The starting design was a 92-residue minibinder that laid its four-stranded sheet against the target, a beta/gamma crystallin 'Greek key' domain-containing protein from Physalacriaceae (the sequence used may be a single domain of it). All structures and effects on binding described here were computed, and none was measured in an experiment.

Target sequence: MYFSTKSVAAFILSTLAFAYAAPAGVYFCVDPSFQGSCAYVTAEAGTCISFAAGDSWNKAISSILPDVSTVCTFYSAVNCTGTTFQVTKEYATLVGTGFNEQASSFACS

Starting binder sequence: QKNIKKIRKIKGDEKFGIERIVRFELEKGYLIIVQQSKDGKFKVLVSNNYKLENLKENFKEIEKVLKEEEGFSEEELKEVYEKSLERIKLLQ

Co-folded model of the target and the binder:
Amino acid sequence: MYFSTKSVAAFILSTLAFAYAAPAGVYFCVDPSFQGSCAYVTAEAGTCISFAAGDSWNKAISSILPDVSTVCTFYSAVNCTGTTFQVTKEYATLVGTGFNEQASSFACS
Amino acid sequence: QKNIKKIRKIKGDEKFGIERIVRFELEKGYLIIVQQSKDGKFKVLVSNNYKLENLKENFKEIEKVLKEEEGFSEEELKEVYEKSLERIKLLQ
Repeated sequence: MYFSTKSVAAFILSTLAFAYAAPAGVYFCVDPSFQGSCAYVTAEAGTCISFAAGDSWNKAISSILPDVSTVCTFYSAVNCTGTTFQVTKEYATLVGTGFNEQASSFACS
Repeated sequence: QKNIKKIRKIKGDEKFGIERIVRFELEKGYLIIVQQSKDGKFKVLVSNNYKLENLKENFKEIEKVLKEEEGFSEEELKEVYEKSLERIKLLQ
């Protein structure tokens, strides 16, 4: 007589620790030298913010200022996909970086 | 005696629920950015090396501009100052 042994899942009650990432902020504008339309956006670290086709922000950003100690990755496609440009400091212009008016999404941490 | 070099008033943005932005360009390249959301709440960005002493020195002039040119109430001016302090403490 053969008994199949069933896995009994160990009762592991993990306390769901809410690891609140500190809010991460970035200031950005459509024109160099922080001209034109601008926004100061804050979100939980790691939050992806997308600009779909038809969004006036899509492929429009030309200057970026992250908060201190904040690193923002800008992406060429929505949902934080595609090629990347990492921003760790002020860029009064993105001209010459290869990312001028190329971002379709970003996330900061 | 004038520490403010340039004031920029920036229209709001629907995507991020922004009513308006007032940007203050100060001596030595310091920035103060006052953003009001459409719900009336404020976000304030100050330059990374901006200290409490700088804020105390400059805020009366900033307050005057916000009050006289943007119509900020005393309660709104208080919130802007408090957000500026919070920002300085967070960055320092």

The binder's sheet covered the target strand running from C38 to T42. Binder I10 and I21 rested on target C38, I18 on A39 and L45 on Y40, while binder Q35 and K43 formed hydrogen bonds to the Y40 backbone and to T42, respectively. Alongside these, binder I33 met target Y27, R23 met F34, and R8 hydrogen-bonded to the target's own Q35.

At one end of the site, the loop between the binder's first two strands placed F16 in a hydrophobic pocket, with D13 and K15 near target W57. At the other end, binder N48, R87 and L91 reached the target loop containing D67 and V68. Each candidate was made from the best design up to that point, called the reference, and compared with it.

The replacement R87->K, in the binder's second helix, was favored by the calculation. Arginine had lain against target D67 and formed a salt bridge with it. Lysine kept the salt bridge, gave up the packing and added a hydrogen bond to target Y40. Both side chains are positively charged, so the gain probably came from geometry: the compact amino group of lysine seemed able to serve the aspartate and the tyrosine at once. This candidate became the reference.

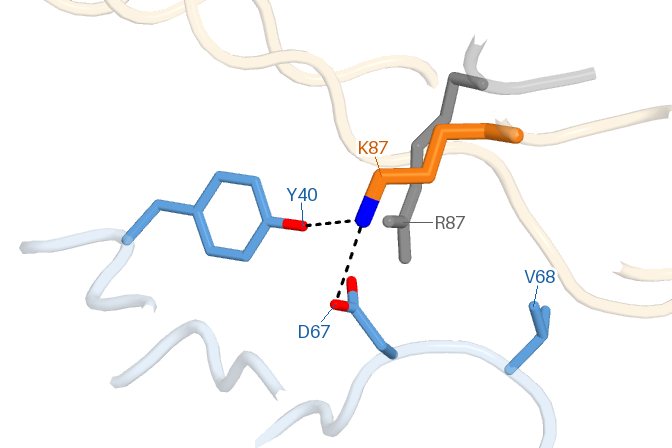
R87->K with target Y40, D67 and V68, showing the old side chain in gray, the new one in orange and the target's residues in blue. Throughout, dashed lines are the polar contacts of just the one model drawn; some don't hold up in repeat predictions, and the text doesn't count them.

With V44->I, in the binder's fourth strand, the modelled interaction got stronger. Valine had only grazed target Y40, and isoleucine did no more, so the contacts did not explain the gain. Both residues are branched near the backbone and suit a strand. The extra carbon may have improved packing within the binder, though that is conjecture. I44 was carried forward with K87.

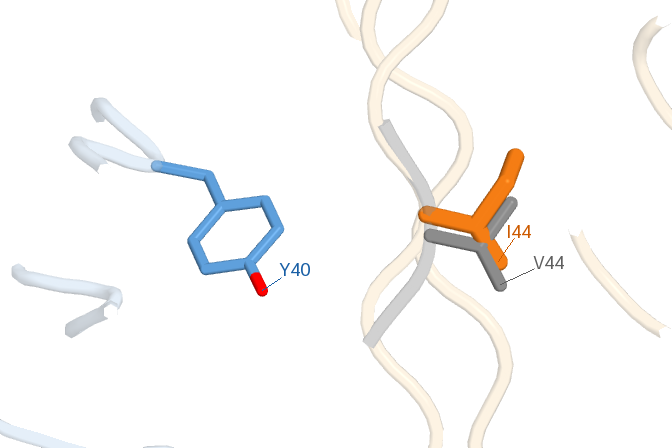
V44->I at the binder's fourth strand, with target Y40.

I18->L, in the second strand, scored far below the reference. Isoleucine had packed against target A39, and so did leucine, which left no missing contact to account for the drop. The two residues have the same size and similar hydrophobicity, but leucine branches one carbon farther from the backbone. That difference in shape may have mattered opposite a residue as small as alanine, where the two backbones can come close. I18 stayed.

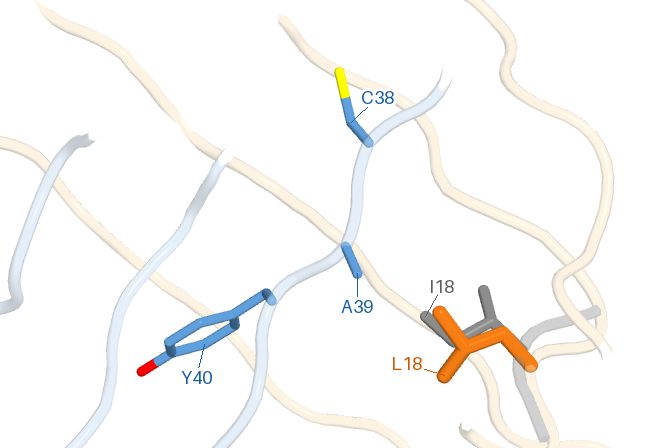
I18->L beside target C38, A39 and Y40.

K15->Y, in the loop after the first strand, left predicted affinity about where it was. Lysine had hydrogen-bonded to the backbone of target S50, lain against F51, D55 and W57, and formed a salt bridge with D55. Tyrosine reproduced nearly all of this, with a hydrogen bond to D55 in place of the salt bridge. Elsewhere, binder R23 lost its packing against target F34. The positive charge at position 15 appeared dispensable when another long side chain could cover the same surface and donate hydrogen bonds. The reference kept its lysine.

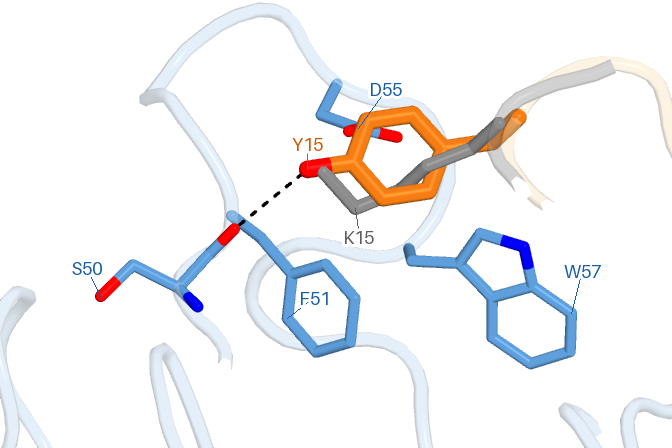
K15->Y among target S50, F51, D55 and W57.

Predicted affinity was higher with L45->F, in the fourth strand. In the reference, leucine touched target Y40 and L65. Phenylalanine held on to both and also reached Y27 and D67. The likely reason for the gain was that leucine had left part of this patch uncovered, and a broad, flat ring could fill it while meeting the tyrosines that lined it. F45 joined I44 and K87 in the new reference.

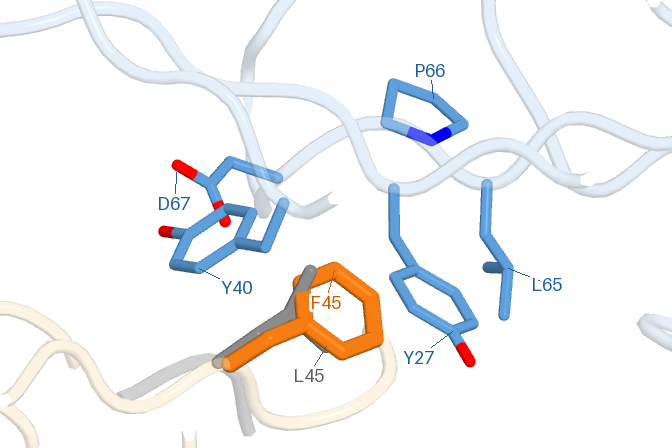
L45->F with target Y27, Y40, L65, P66 and D67.

The calculation strongly disfavored Q35->F, in the binder's third strand. The glutamine had packed against target Y40 and hydrogen-bonded to its backbone. With phenylalanine, the complex could not be modelled with confidence, so there were no new contacts to compare. A phenyl ring cannot replace that hydrogen bond, and it may have both crowded the site and left a backbone polar group without a partner. Being next to a target tyrosine was evidently not enough to make a position suit an aromatic residue. The glutamine was retained.

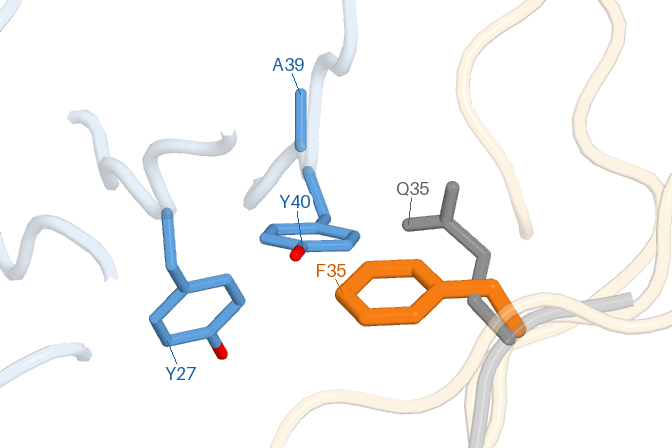
Binder Q35->F near target Y27, A39 and Y40.

The candidate carrying N48->Q, in the loop after the fourth strand, ranked about level with the reference. Asparagine had touched target V68 and, in the reference, also hydrogen-bonded to its backbone. Glutamine, which carries the same amide on a longer arm, kept the touch but lost the bond. That bond apparently contributed little, perhaps because water can readily take over such a role at the edge of an interface. The replacement was not adopted.

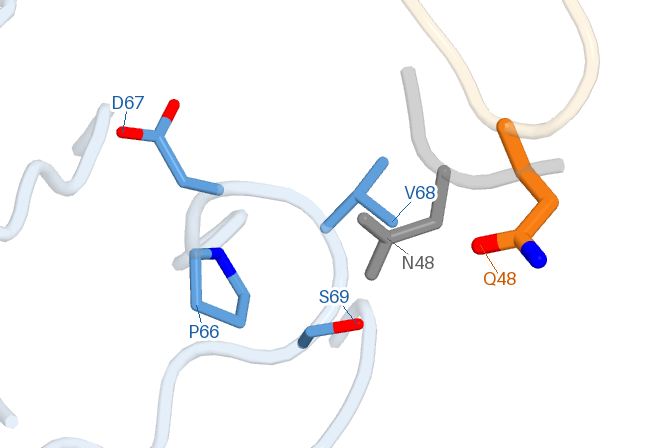
N48->Q next to target P66, D67, V68 and S69.

L91->M, near the end of the second helix, made no real difference to the modelled interaction. Leucine and methionine both rested against target V68. They are hydrophobic residues of similar volume, and the more flexible methionine found no additional partner. L91 remained in the reference.

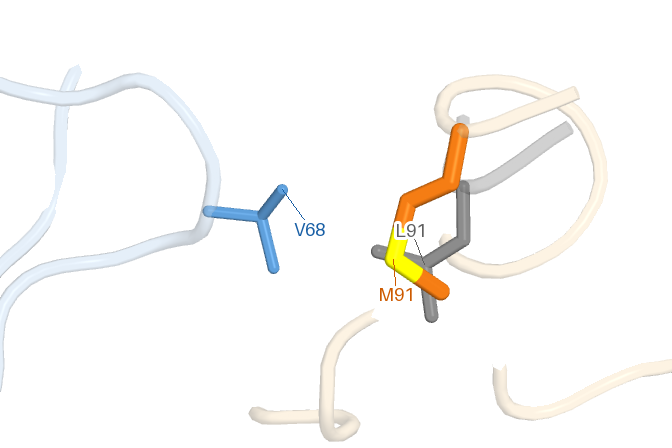
L91->M opposite target V68.

F16->M, in the loop after the first strand, ranked much worse. Phenylalanine had occupied the pocket formed by target F28, A39, V41, I49, F51 and W57, the most extensive set of contacts made by any binder residue. The methionine candidate gave no reliable binding pose. Methionine is hydrophobic too, but its thin, flexible chain probably could not fill the space or meet the pocket's aromatic walls as a rigid ring did. F16 was kept.

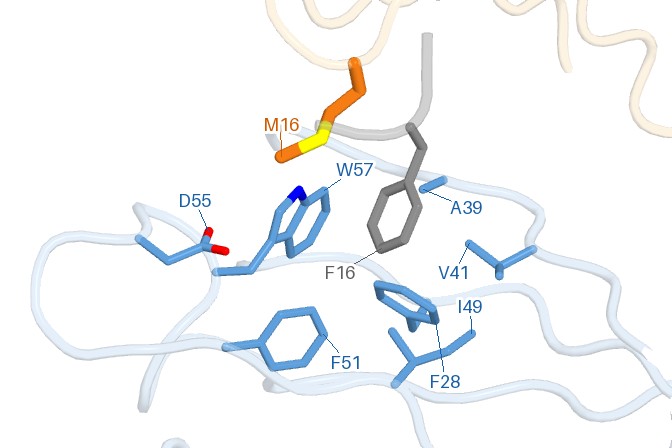
F16->M, with the variant laid onto the earlier design's pose, among target F28, A39, V41, I49, F51, D55 and W57.

N48->D scored much the same as the reference. Like glutamine at this loop position, aspartate stayed in contact with target V68 without the hydrogen bond to its backbone. It also brought a negative charge into the neighborhood of target D67, at no evident cost. Together, the two replacements suggested that position 48 accepted a range of polar side chains. The reference was unchanged.

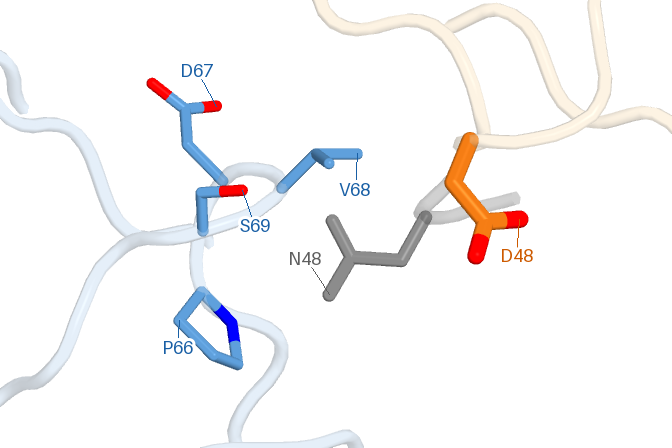
N48->D next to target P66, D67, V68 and S69.

For F16->L, predicted affinity was far lower. Of the whole pocket that phenylalanine had contacted, leucine reached only target W57. The effect spread to the neighboring binder K15, which lost its hydrogen bond to the S50 backbone and its packing against F51 and W57. Binder K43 gained some packing on target T42, which did not make up the difference. This pattern suggested that the ring at position 16 both filled the pocket and held the surrounding loop against the target. The candidate was set aside.

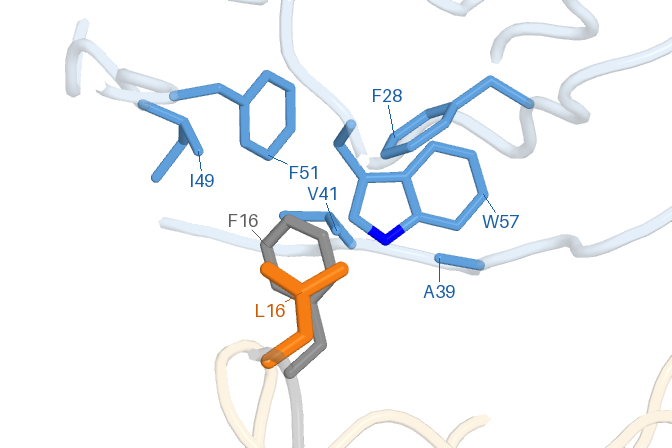
F16->L at the pocket formed by target F28, A39, V41, I49, F51 and W57.

The modelled interaction became much weaker with I18->Q. Isoleucine had presented a nonpolar surface to target A39 from the second strand, and with glutamine the prediction did not settle on a trustworthy arrangement. An amide would find no hydrogen-bonding partner in an alanine side chain. Polarity could not be the whole explanation at this position, however, since leucine had also fared badly. Both replacements lacked isoleucine's branch next to the backbone, which pointed to a need for that particular shape. I18 again stayed.

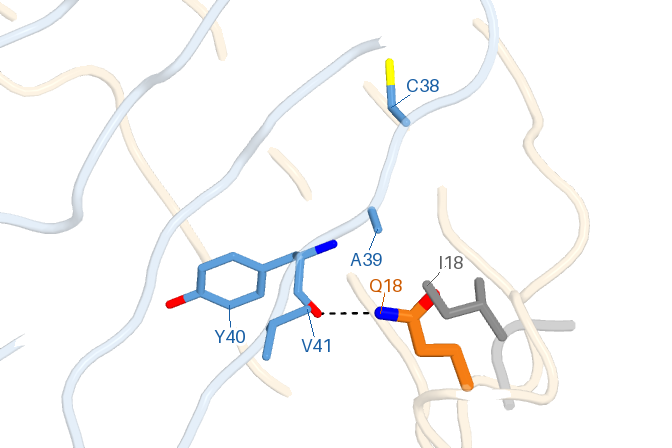
I18->Q beside target C38, A39, Y40 and V41.

S47->G, in the loop after the fourth strand, was neither favored nor disfavored. Serine had only brushed target L65, and glycine made a similarly faint contact with V68. The serine hydroxyl seemed to be doing little for the interface, and the extra backbone freedom of glycine brought no clear benefit or penalty. Serine was left in place.

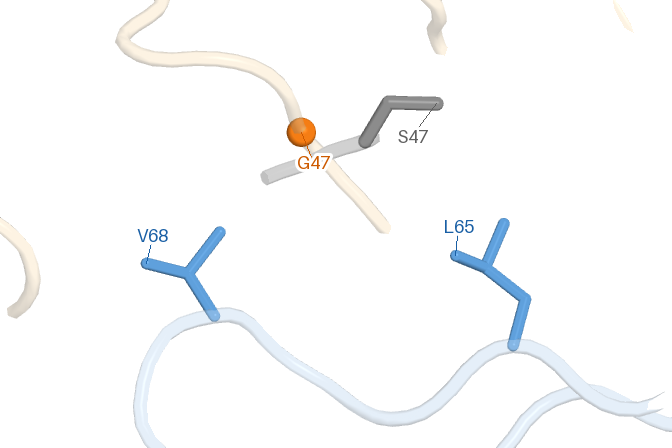
S47->G near target L65 and V68.

F16->V was heavily disfavored by the calculation. The contacts of phenylalanine with the pocket between target F28 and W57 gave way to a complex too uncertain to interpret. Valine is shorter than either methionine or leucine and would be expected to leave most of the pocket empty. All three aliphatic replacements thus supported the inference that hydrophobicity alone was insufficient here without the size and shape of the ring. The reference kept F16.

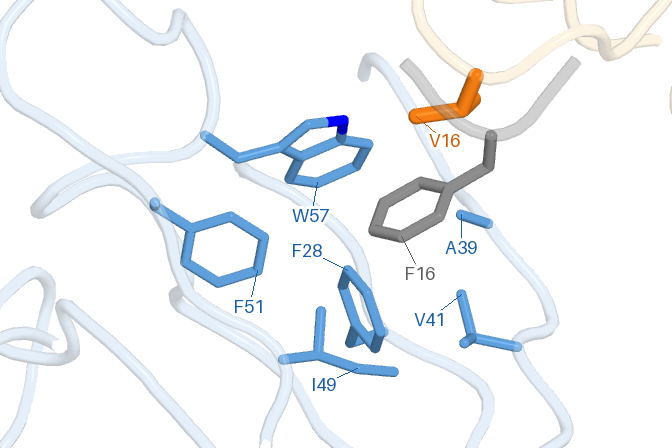
F16->V, with the variant laid onto the earlier design's pose, among target F28, A39, V41, I49, F51 and W57.

With L91->A, the ranking hardly moved. Even the single methyl group of alanine still met target V68, as leucine had from the end of the second helix. Since methionine had been neutral too, side-chain bulk at this peripheral position appeared to count for little. The replacement was not carried forward.

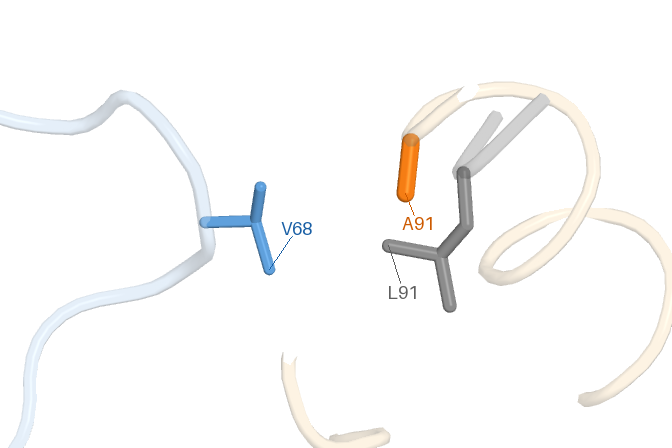
L91->A opposite target V68.

I10->T, in the first strand, gave a predicted affinity close to that of the reference. Isoleucine had packed against target C38, whereas threonine only skimmed G36 and C38. Threonine preserves the branching that suits a strand but is smaller and more polar. The looser contact had no apparent cost, possibly because binder I21 also covered C38. Isoleucine was retained.

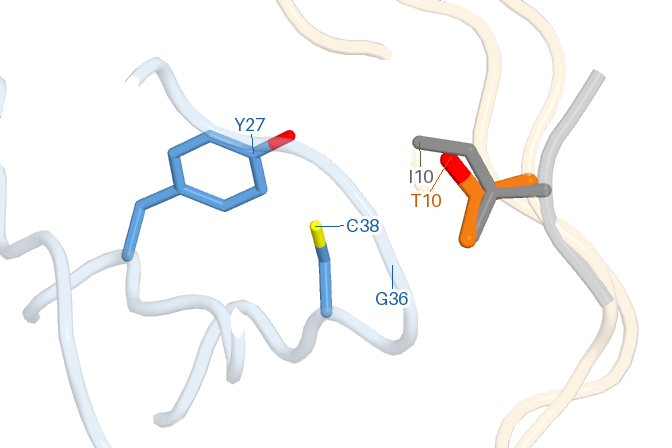
I10->T with target Y27, G36 and C38.

The D13->F candidate, altered in the loop after the first strand, scored well below the reference, a large drop. Aspartate had lain against target W57 and hydrogen-bonded to it. With phenylalanine, no dependable pose emerged. A ring might in principle stack on tryptophan, but it cannot accept a hydrogen bond from the indole NH as a carboxylate can, and its bulk may have disturbed the loop that carried F16. D13 stayed.

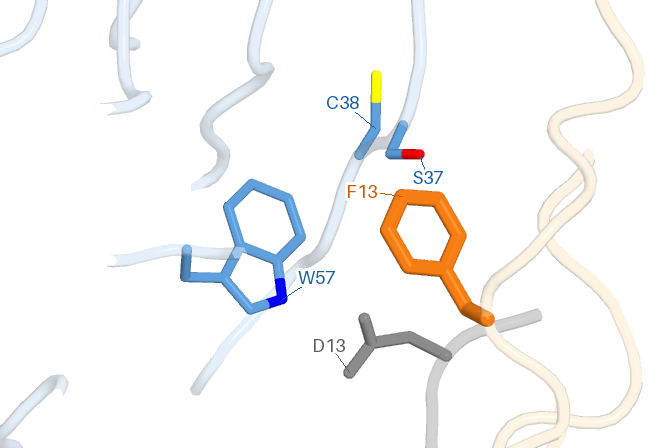
D13->F, with the variant laid onto the earlier design's pose, near target S37, C38 and W57.

D13->P also ranked far worse. Proline still packed against target W57, but the hydrogen bond to it was gone, and binder K15 lost its bond to the backbone of target S50. Proline restricts the backbone and may have reshaped the loop. What it shared with phenylalanine was a side chain unable to hydrogen-bond, suggesting that nonpolar contact with W57 could not substitute for the aspartate's polar link. The replacement was not kept.

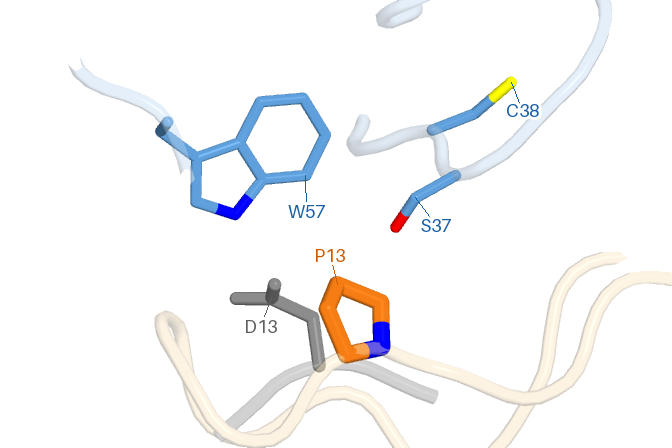
D13->P near target S37, C38 and W57.

The best design overall combined R87->K, V44->I and L45->F. It ranked far better than the starting design, and its interface was predicted with confidence.

Final binder sequence: QKNIKKIRKIKGDEKFGIERIVRFELEKGYLIIVQQSKDGKFKIFVSNNYKLENLKENFKEIEKVLKEEEGFSEEELKEVYEKSLEKIKLLQ

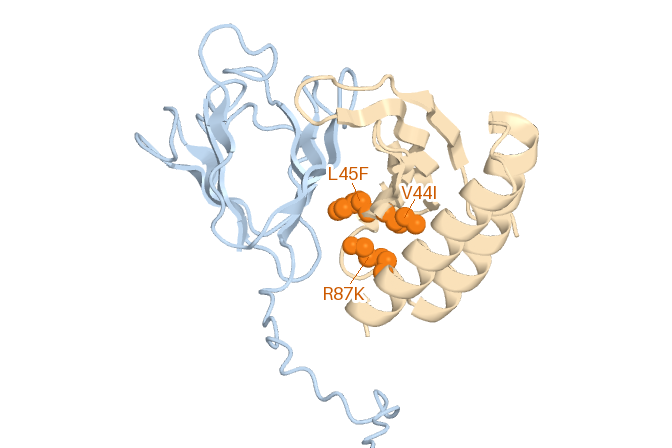
The whole final complex, with the target in pale blue, the binder in pale orange and the side chains that differ from the start as orange spheres.

Against this target, the predictions favored an interface resting on the hydrophobic pocket beside W57 and on the strand around A39 and Y40. On the binder, that meant phenylalanine at 16 to fill the pocket, aspartate at 13 to hydrogen-bond to W57, isoleucine at 18 against A39, and glutamine at 35 to bond to the Y40 backbone. Around Y40, they preferred an aromatic ring at 45, extending to target Y27, L65 and D67, and lysine at 87, linking D67 with Y40. Isoleucine at 44 was also favored, for reasons the contacts did not reveal.

Binder positions 10, 47, 48 and 91 tolerated the replacements tried, and position 15 accepted tyrosine, which preserved most of the lysine's contacts. By the predictions, the changes to avoid were an aliphatic side chain in place of the ring at 16, a loss of isoleucine's shape at 18, even to leucine, and a nonpolar residue in place of the hydrogen-bonding ones at 13 and 35.